# Interface edits in a minibinder against a Roadblock/LAMTOR2 domain

The target was a Roadblock/LAMTOR2 domain-containing protein from Pseudomonadota.

Target sequence: MSLNQICQDIYNEVQGTIAMAVVDLSTGLPLSVYHQVPHFDQSYLDAVSSAAVDMFRGKTVKTVEAMLSDQRKKPANNAIKEIQMTTDGTFHFMAILPDKPDILAILITTQRTSLGMGWTALRRAIPNLTELAP

Starting binder sequence: DYEDVFVTAKIRKDLKKPVKMDPTASDPSIKLPPVTVPPSKAPGYKVSSLAKPGEEGTLHLRVNLPKN

All structures and outcomes described here were computed, not measured, and may not reflect real binding.

## The helical face and the paired strands

In the first trial, V7S/V37I/P43T greatly weakened predicted affinity relative to the starting design. Binder Val7 had rested against target Val64, and binder Val37 against target Lys59, both on the target's helical face, while binder Pro43 had no lasting contact. The variant could not be placed reliably. Serine may have removed useful nonpolar surface, but its effect could not be separated from the others. The starting design remained the current lead.

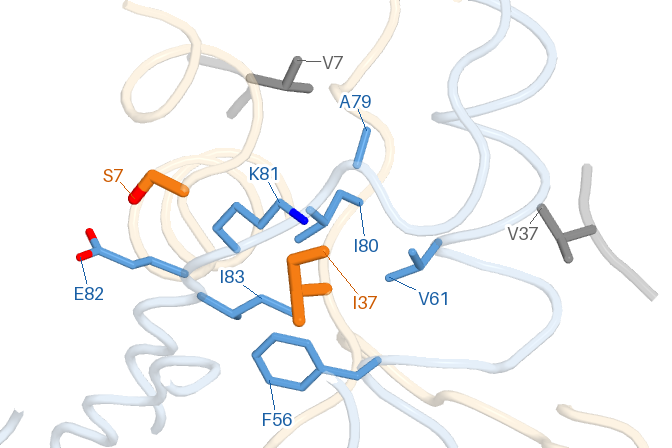
V37I and V7S overlaid on the earlier pose, with old side chains in gray, new ones in orange and target residues, including Phe56, Val61 and Ile80, in blue. In every panel, a dashed line is a polar contact in that particular model; the description keeps to bonds found in a majority of the models.

The K31L/P39Q/L50R variant's predicted engagement with the target faded sharply. Binder Lys31 had formed a backbone hydrogen bond to target Gln71, binder Leu50 had grazed target Thr87, and binder Pro39 had no steady partner. No dependable complex emerged, and these light contacts did not explain so large a loss.

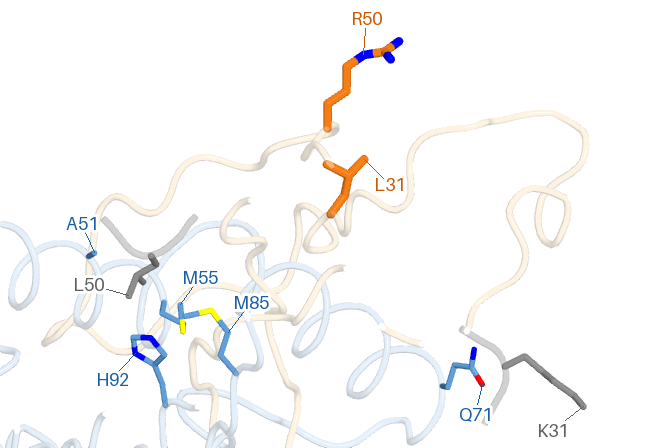
K31L and L50R overlaid on the earlier pose, with target Ala51, Met55, Gln71 and Met85.

With V37Y/T58H/V63W, modelled affinity fell far below that of the current lead. Binder Val63 had nestled among target Leu68, Ala79 and Ile80, and binder Thr58 had paired its backbone with target Thr86. The new binding mode was uncertain. Tryptophan may have been too bulky for the pocket, although tyrosine beside target Lys59 could also have contributed.

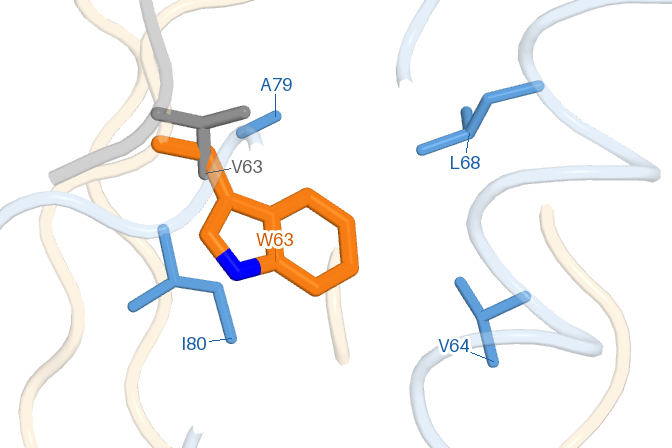
V63W with target Val64, Leu68, Ala79 and Ile80.

Given H60N, the binder was expected to bind about as well as before. Binder His60 had paired its backbone with target Gln84 and leaned against that residue. Asparagine kept the pairing and replaced the packing with a hydrogen bond, apparently an even exchange. The edit was not adopted in this trial.

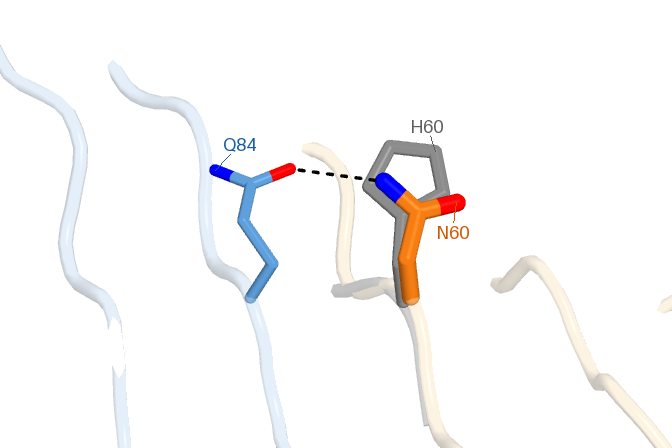
H60N with target Gln84.

V63I was computed to be an affinity-reducing change. It added only a methylene group where the binder's valine had met target Leu68, Ala79 and Ile80, yet the variant had no well-defined placement. The pocket therefore seemed sensitive to small changes of fit, at least in the starting design, which stayed the current lead.

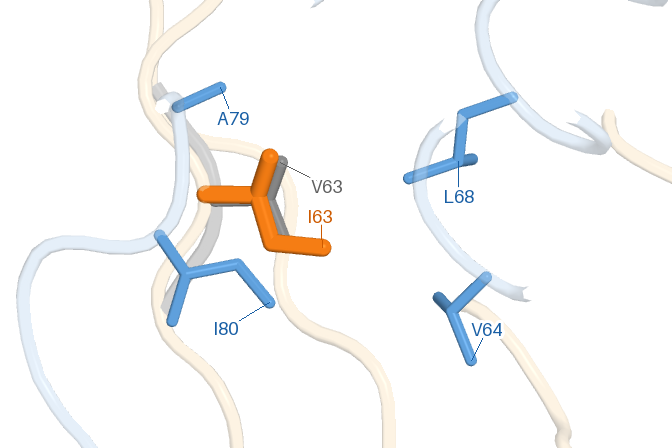
V63I with target Val64, Leu68, Ala79 and Ile80.

For A9M/V35W/V63I, the result was a predicted gain in binding over the current lead. Binder Val35 had contacted target Thr63 and Met67, whereas Trp35 also covered target Thr60 and Val64. Binder Met9 brushed those last two residues, and binder Ile63 kept the valine's partners. Elsewhere, binder Pro43 reached target Thr60, while binder Val7 and Met21 left target Val64, Met21 also leaving target Thr63.

The broad indole ring plausibly suited the nonpolar surface of this helix, though its contribution was not isolated. Since V63I alone had been unfavorable, the accompanying edits presumably offset or accommodated it. All three were carried forward.

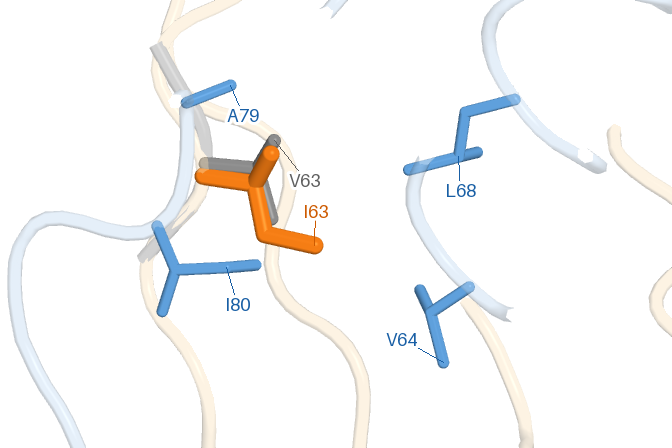
V63I, as part of A9M/V35W/V63I, with target Val64, Leu68, Ala79 and Ile80.

## Around target Met67, Gln71 and Glu82

P33M/W35N/P66W greatly weakened predicted affinity. Binder Pro33 and Trp35 had both lain against target Met67, while binder Pro66 had made a backbone hydrogen bond to target Arg72 and touched target Lys74. No trustworthy arrangement was found. A small, polar asparagine probably could not cover the helix as tryptophan had, and replacing the prolines may have loosened the backbone.

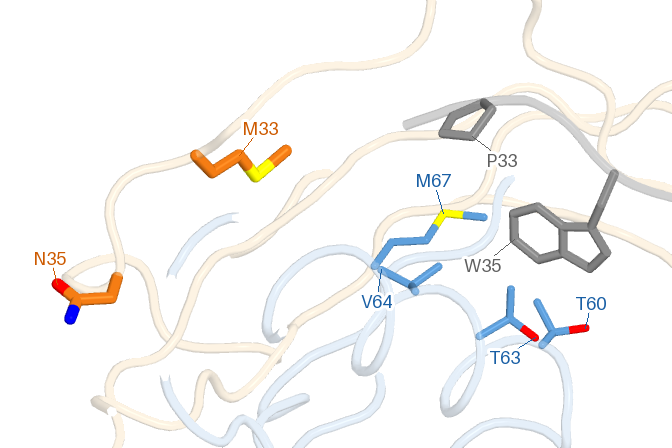
W35N and P33M overlaid on the earlier pose, with target Thr60, Thr63, Val64 and Met67.

The R62N variant's modelled engagement dropped steeply. Binder Arg62 had paired its backbone with target Lys81 and Glu82, lain along both, and formed a salt bridge with Glu82. The variant's contacts could not be assigned. Asparagine can make the same backbone bonds, so this single edit suggested that arginine's charge, reach or greater preference for strands supported the pairing.

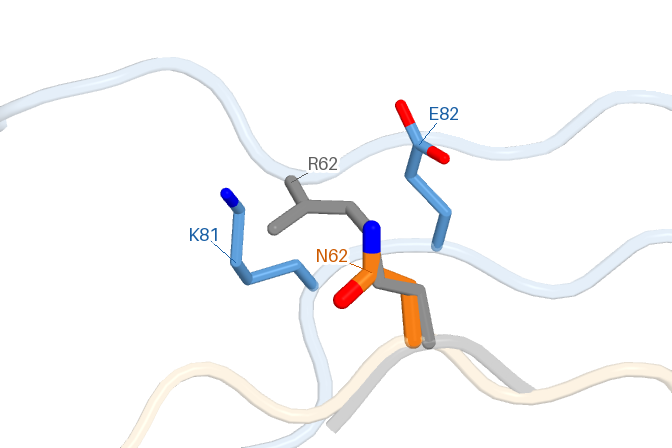
R62N with target Lys81 and Glu82.

With K31L/V37D/K41N, computed affinity was much lower than that of the current lead. Binder Lys31 had bonded to target Gln71, whereas binder Val37 and Lys41 had only skimmed target Thr60. The variant lacked a convincing position on the target. Aspartate is poorly suited to strands and may have disturbed the binder's fold, but the contacts themselves offered little explanation.

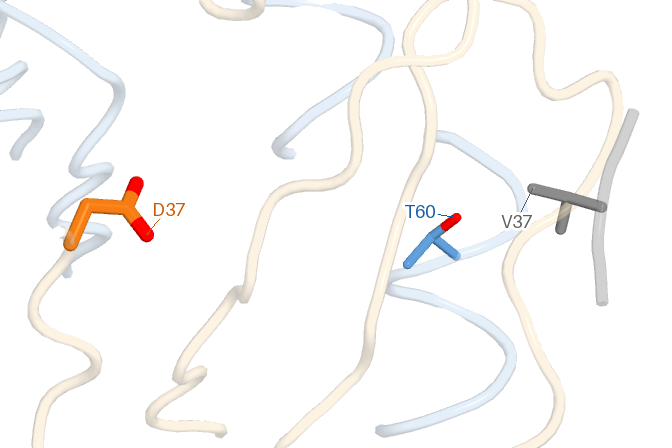
V37D overlaid on the earlier pose, with target Thr60.

Given K31Q/L59I/I63Y, the binder was expected to bind far worse. Binder Leu59 had covered target Ile83 and Met85, and binder Ile63 had occupied the pocket beside target Leu68 and Ile80. The new complex was unresolved. As with tryptophan earlier, an aromatic ring may have overfilled that pocket, although the other edits could have shared the blame.

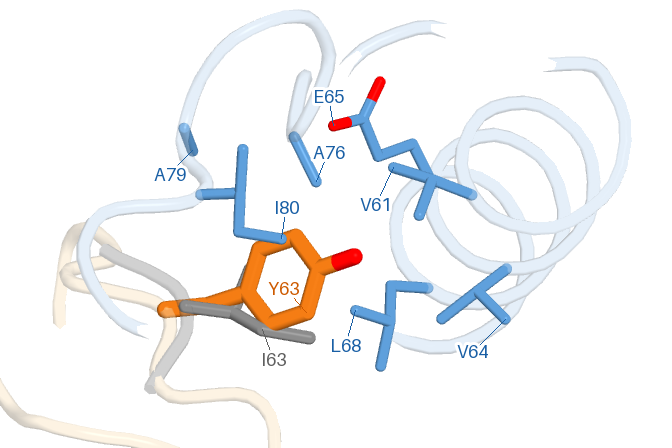
I63Y with target residues including Val64, Leu68, Ala79 and Ile80.

L32R/P33Y/I63L was predicted to be a strongly affinity-reducing change. Binder Leu32 had lain across target Met67 and Leu68, with binder Pro33 also on Met67 and binder Ile63 also on Leu68. No reliable fit was obtained. Arginine would bring a charge to this hydrophobic cluster, and leucine branches differently from isoleucine; either might have spoiled the packing.

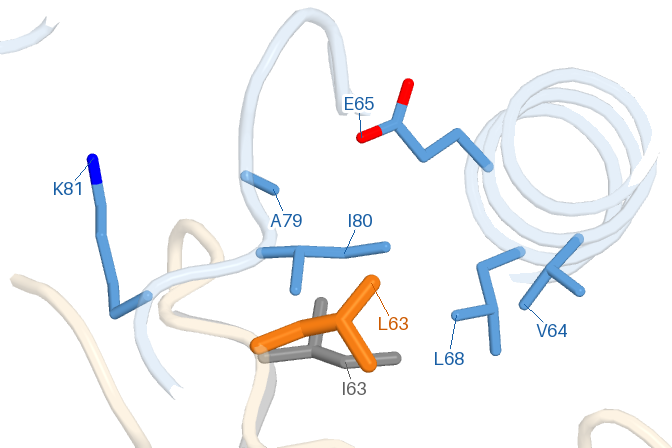
I63L with target residues including Val64, Leu68, Ala79 and Ile80.

For K31Y/L59Y/R62E, the result was a large loss in predicted binding. The edits replaced the binder residues that had met target Gln71, the nonpolar patch at target Ile83 and Met85, and target Glu82. Although the new geometry was uncertain, glutamate would be expected to repel Glu82 where arginine had attracted it, a reading consistent with R62N.

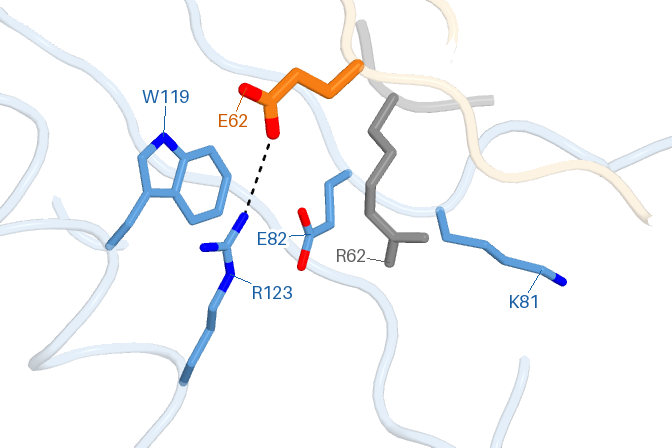
R62E with target Lys81, Glu82, Trp119 and Arg123.

## Target Arg72 and the strand around Met85

E3Q/V5A/K31E severely weakened modelled affinity. Binder Glu3 had formed a salt bridge with target Arg72, binder Val5 had lightly touched the same residue, and binder Lys31 had bonded to target Gln71. The variant could not be positioned with confidence. Neutralizing the glutamate was one possible cause among several. The current lead was still the A9M/V35W/V63I design.

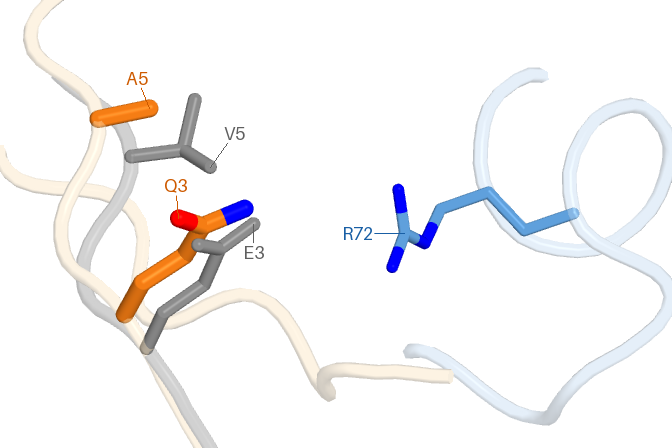
E3Q and V5A with target Arg72.

The G57I variant's predicted engagement with the target intensified. Binder Gly57 had made only glancing contact with target Thr86, whereas isoleucine settled against target Met85. Binder Asn68 meanwhile lost its contact with target Arg72. The gain belonged to this edit alone, probably because a β-branched, nonpolar side chain both covered the methionine and steadied a strand that glycine had left flexible. It was carried forward.

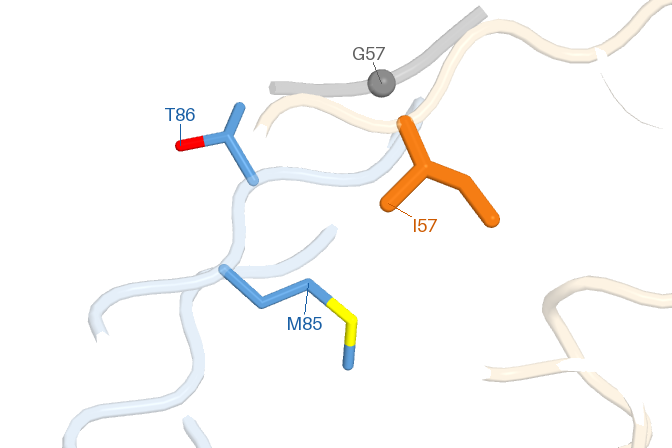
G57I with target Met85 and Thr86.

With P18W/K20H/H60N, computed affinity rose far above that of the current lead. Binder positions 18 and 20 had no steady target contact before or after, and binder Asn60 again exchanged packing for a hydrogen bond to target Gln84. Farther away, binder Tyr45 came to rest on target Lys59 and Thr60, and binder Lys46 gained a backbone hydrogen bond to target Asp54. Binder Met9 and Pro43 withdrew from target Thr60, and binder Glu55 stopped pressing on target Asp88.

Because H60N had been neutral in the starting design, the gain may have arisen indirectly, through a change in how the binder sat against the helical face. No single edit could be credited, and all three were kept.

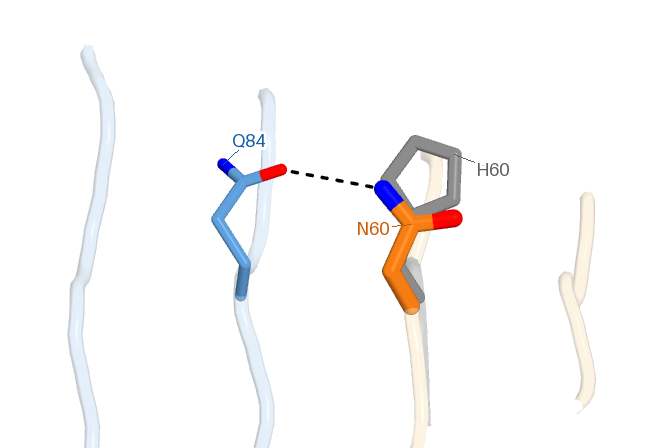
H60N, as part of P18W/K20H/H60N, with target Gln84.

## The helical face from target Asp54 to Arg72

Given E3I/V47Q/N64E, the binder was expected to bind much worse. Binder Ile3 lost the salt bridge to target Arg72. Binder Val47 had made a backbone hydrogen bond to target Asp54 and rested on target Met55, but Gln47 did neither. Binder Glu64 preserved the asparagine's contacts with target Ala79 and Lys81. The newly gained contacts of binder Tyr45 and Lys46 disappeared, while binder Pro43 returned to target Thr60. This pattern pointed more to E3I and V47Q than to N64E.

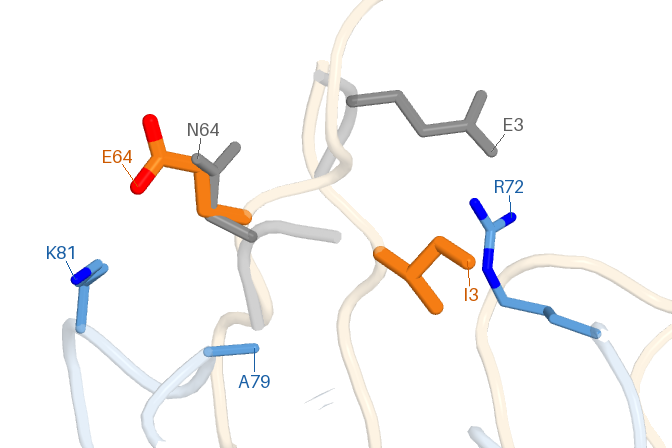
N64E and E3I with target Arg72, Ala79 and Lys81.

P33A/I63T/K67L was modelled as an affinity-reducing change. Binder Ala33 scarcely reached target Met67, binder Thr63 kept target Ile80 but lost Leu68 and Ala79, and binder position 67 remained peripheral. Among other shifts, binder Pro66 lost its bond to target Arg72, while binder Val7, Ile30 and Leu59 found new contacts. These apparently did not make up for thinner hydrophobic packing by the smaller side chains.

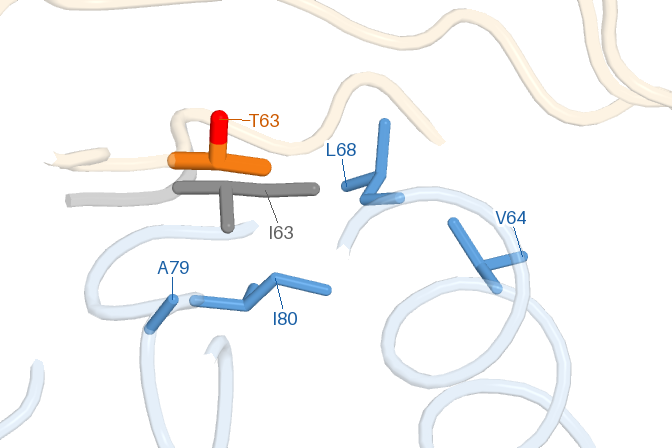
I63T with target Val64, Leu68, Ala79 and Ile80.

For I11S, the result was a large predicted loss relative to the current lead. Binder Ile11 had only grazed target Thr60, yet the serine variant had no dependable binding mode. So faint a contact did not account for the outcome; the isoleucine may instead have supported the binder's own fold.

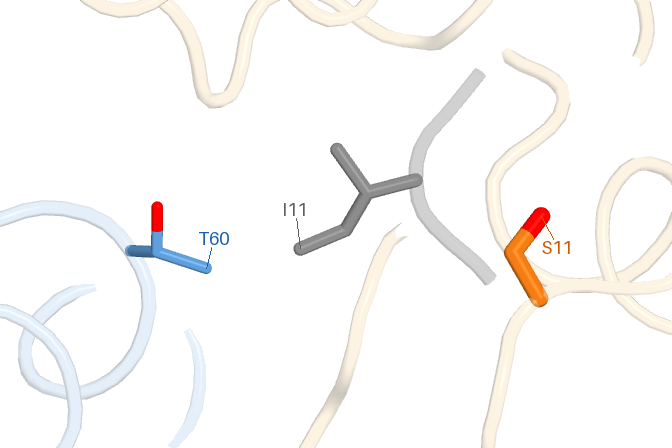
I11S overlaid on the earlier pose, with target Thr60.

E3G/M21N/K31T greatly weakened predicted affinity. Binder Gly3 lost the salt bridge to target Arg72, and binder Leu65 also left that residue. Binder Asn21 no longer met target Thr60 as methionine had, whereas binder Thr31 retained the backbone bond to target Gln71. New contacts from binder Leu50 to target Val48 and from binder Leu59 to target Met55 did not compensate. E3G and M21N seemed the likelier causes, and the current lead was retained.

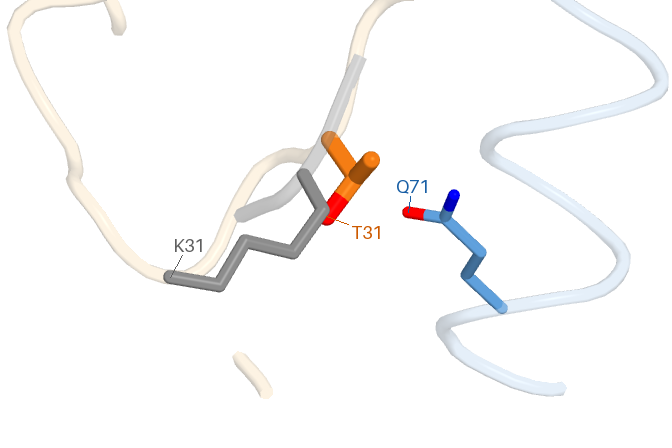
K31T with target Gln71.

## The interface as a whole

The best design overall carried A9M/P18W/K20H/V35W/G57I/H60N/V63I. Its interface was modelled with confidence, and it was predicted to bind far better than the starting design.

Final binder sequence: DYEDVFVTMKIRKDLKKWVHMDPTASDPSIKLPPWTVPPSKAPGYKVSSLAKPGEEITLNLRINLPKN

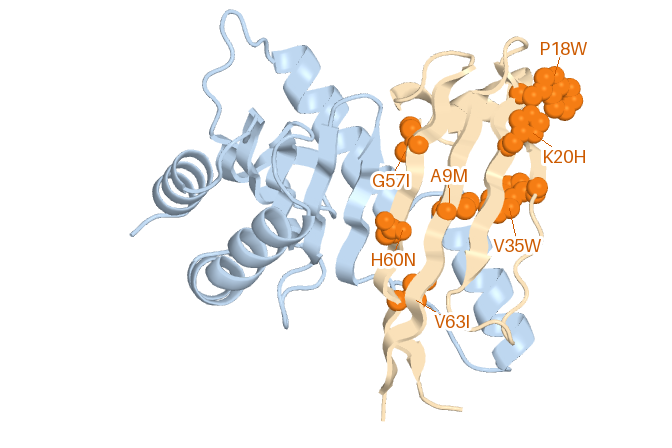
The final complex, with the target in pale blue, the binder in pale orange and side chains that differ from the start as orange spheres.

The predictions favored a binder strand paired with the target's backbone between Ala79 and Thr86. Along it, they favored nonpolar side chains at binder positions 57, 59 and 61 over target Ile83 and Met85, and arginine at binder position 62 opposite target Glu82. Binder position 60 accepted histidine or asparagine. Position 63 suited valine or, depending on the rest of the design, isoleucine; aromatic residues, leucine and threonine appeared there only in losing combinations.

On the helical face, the favored design placed binder Trp35, Leu32 and Pro33 around target Met67, binder Tyr45 against target Lys59 and Thr60, binder Lys46 and Val47 at target Asp54 and Met55, and binder Glu3 opposite target Arg72. These preferences were less certain, since they rested on contacts and combined edits. The predictions argued against removing either salt bridge, putting small or polar residues at the hydrophobic contacts, or assuming that a nonpolar residue such as binder Ile11 was dispensable because it hardly touched the target.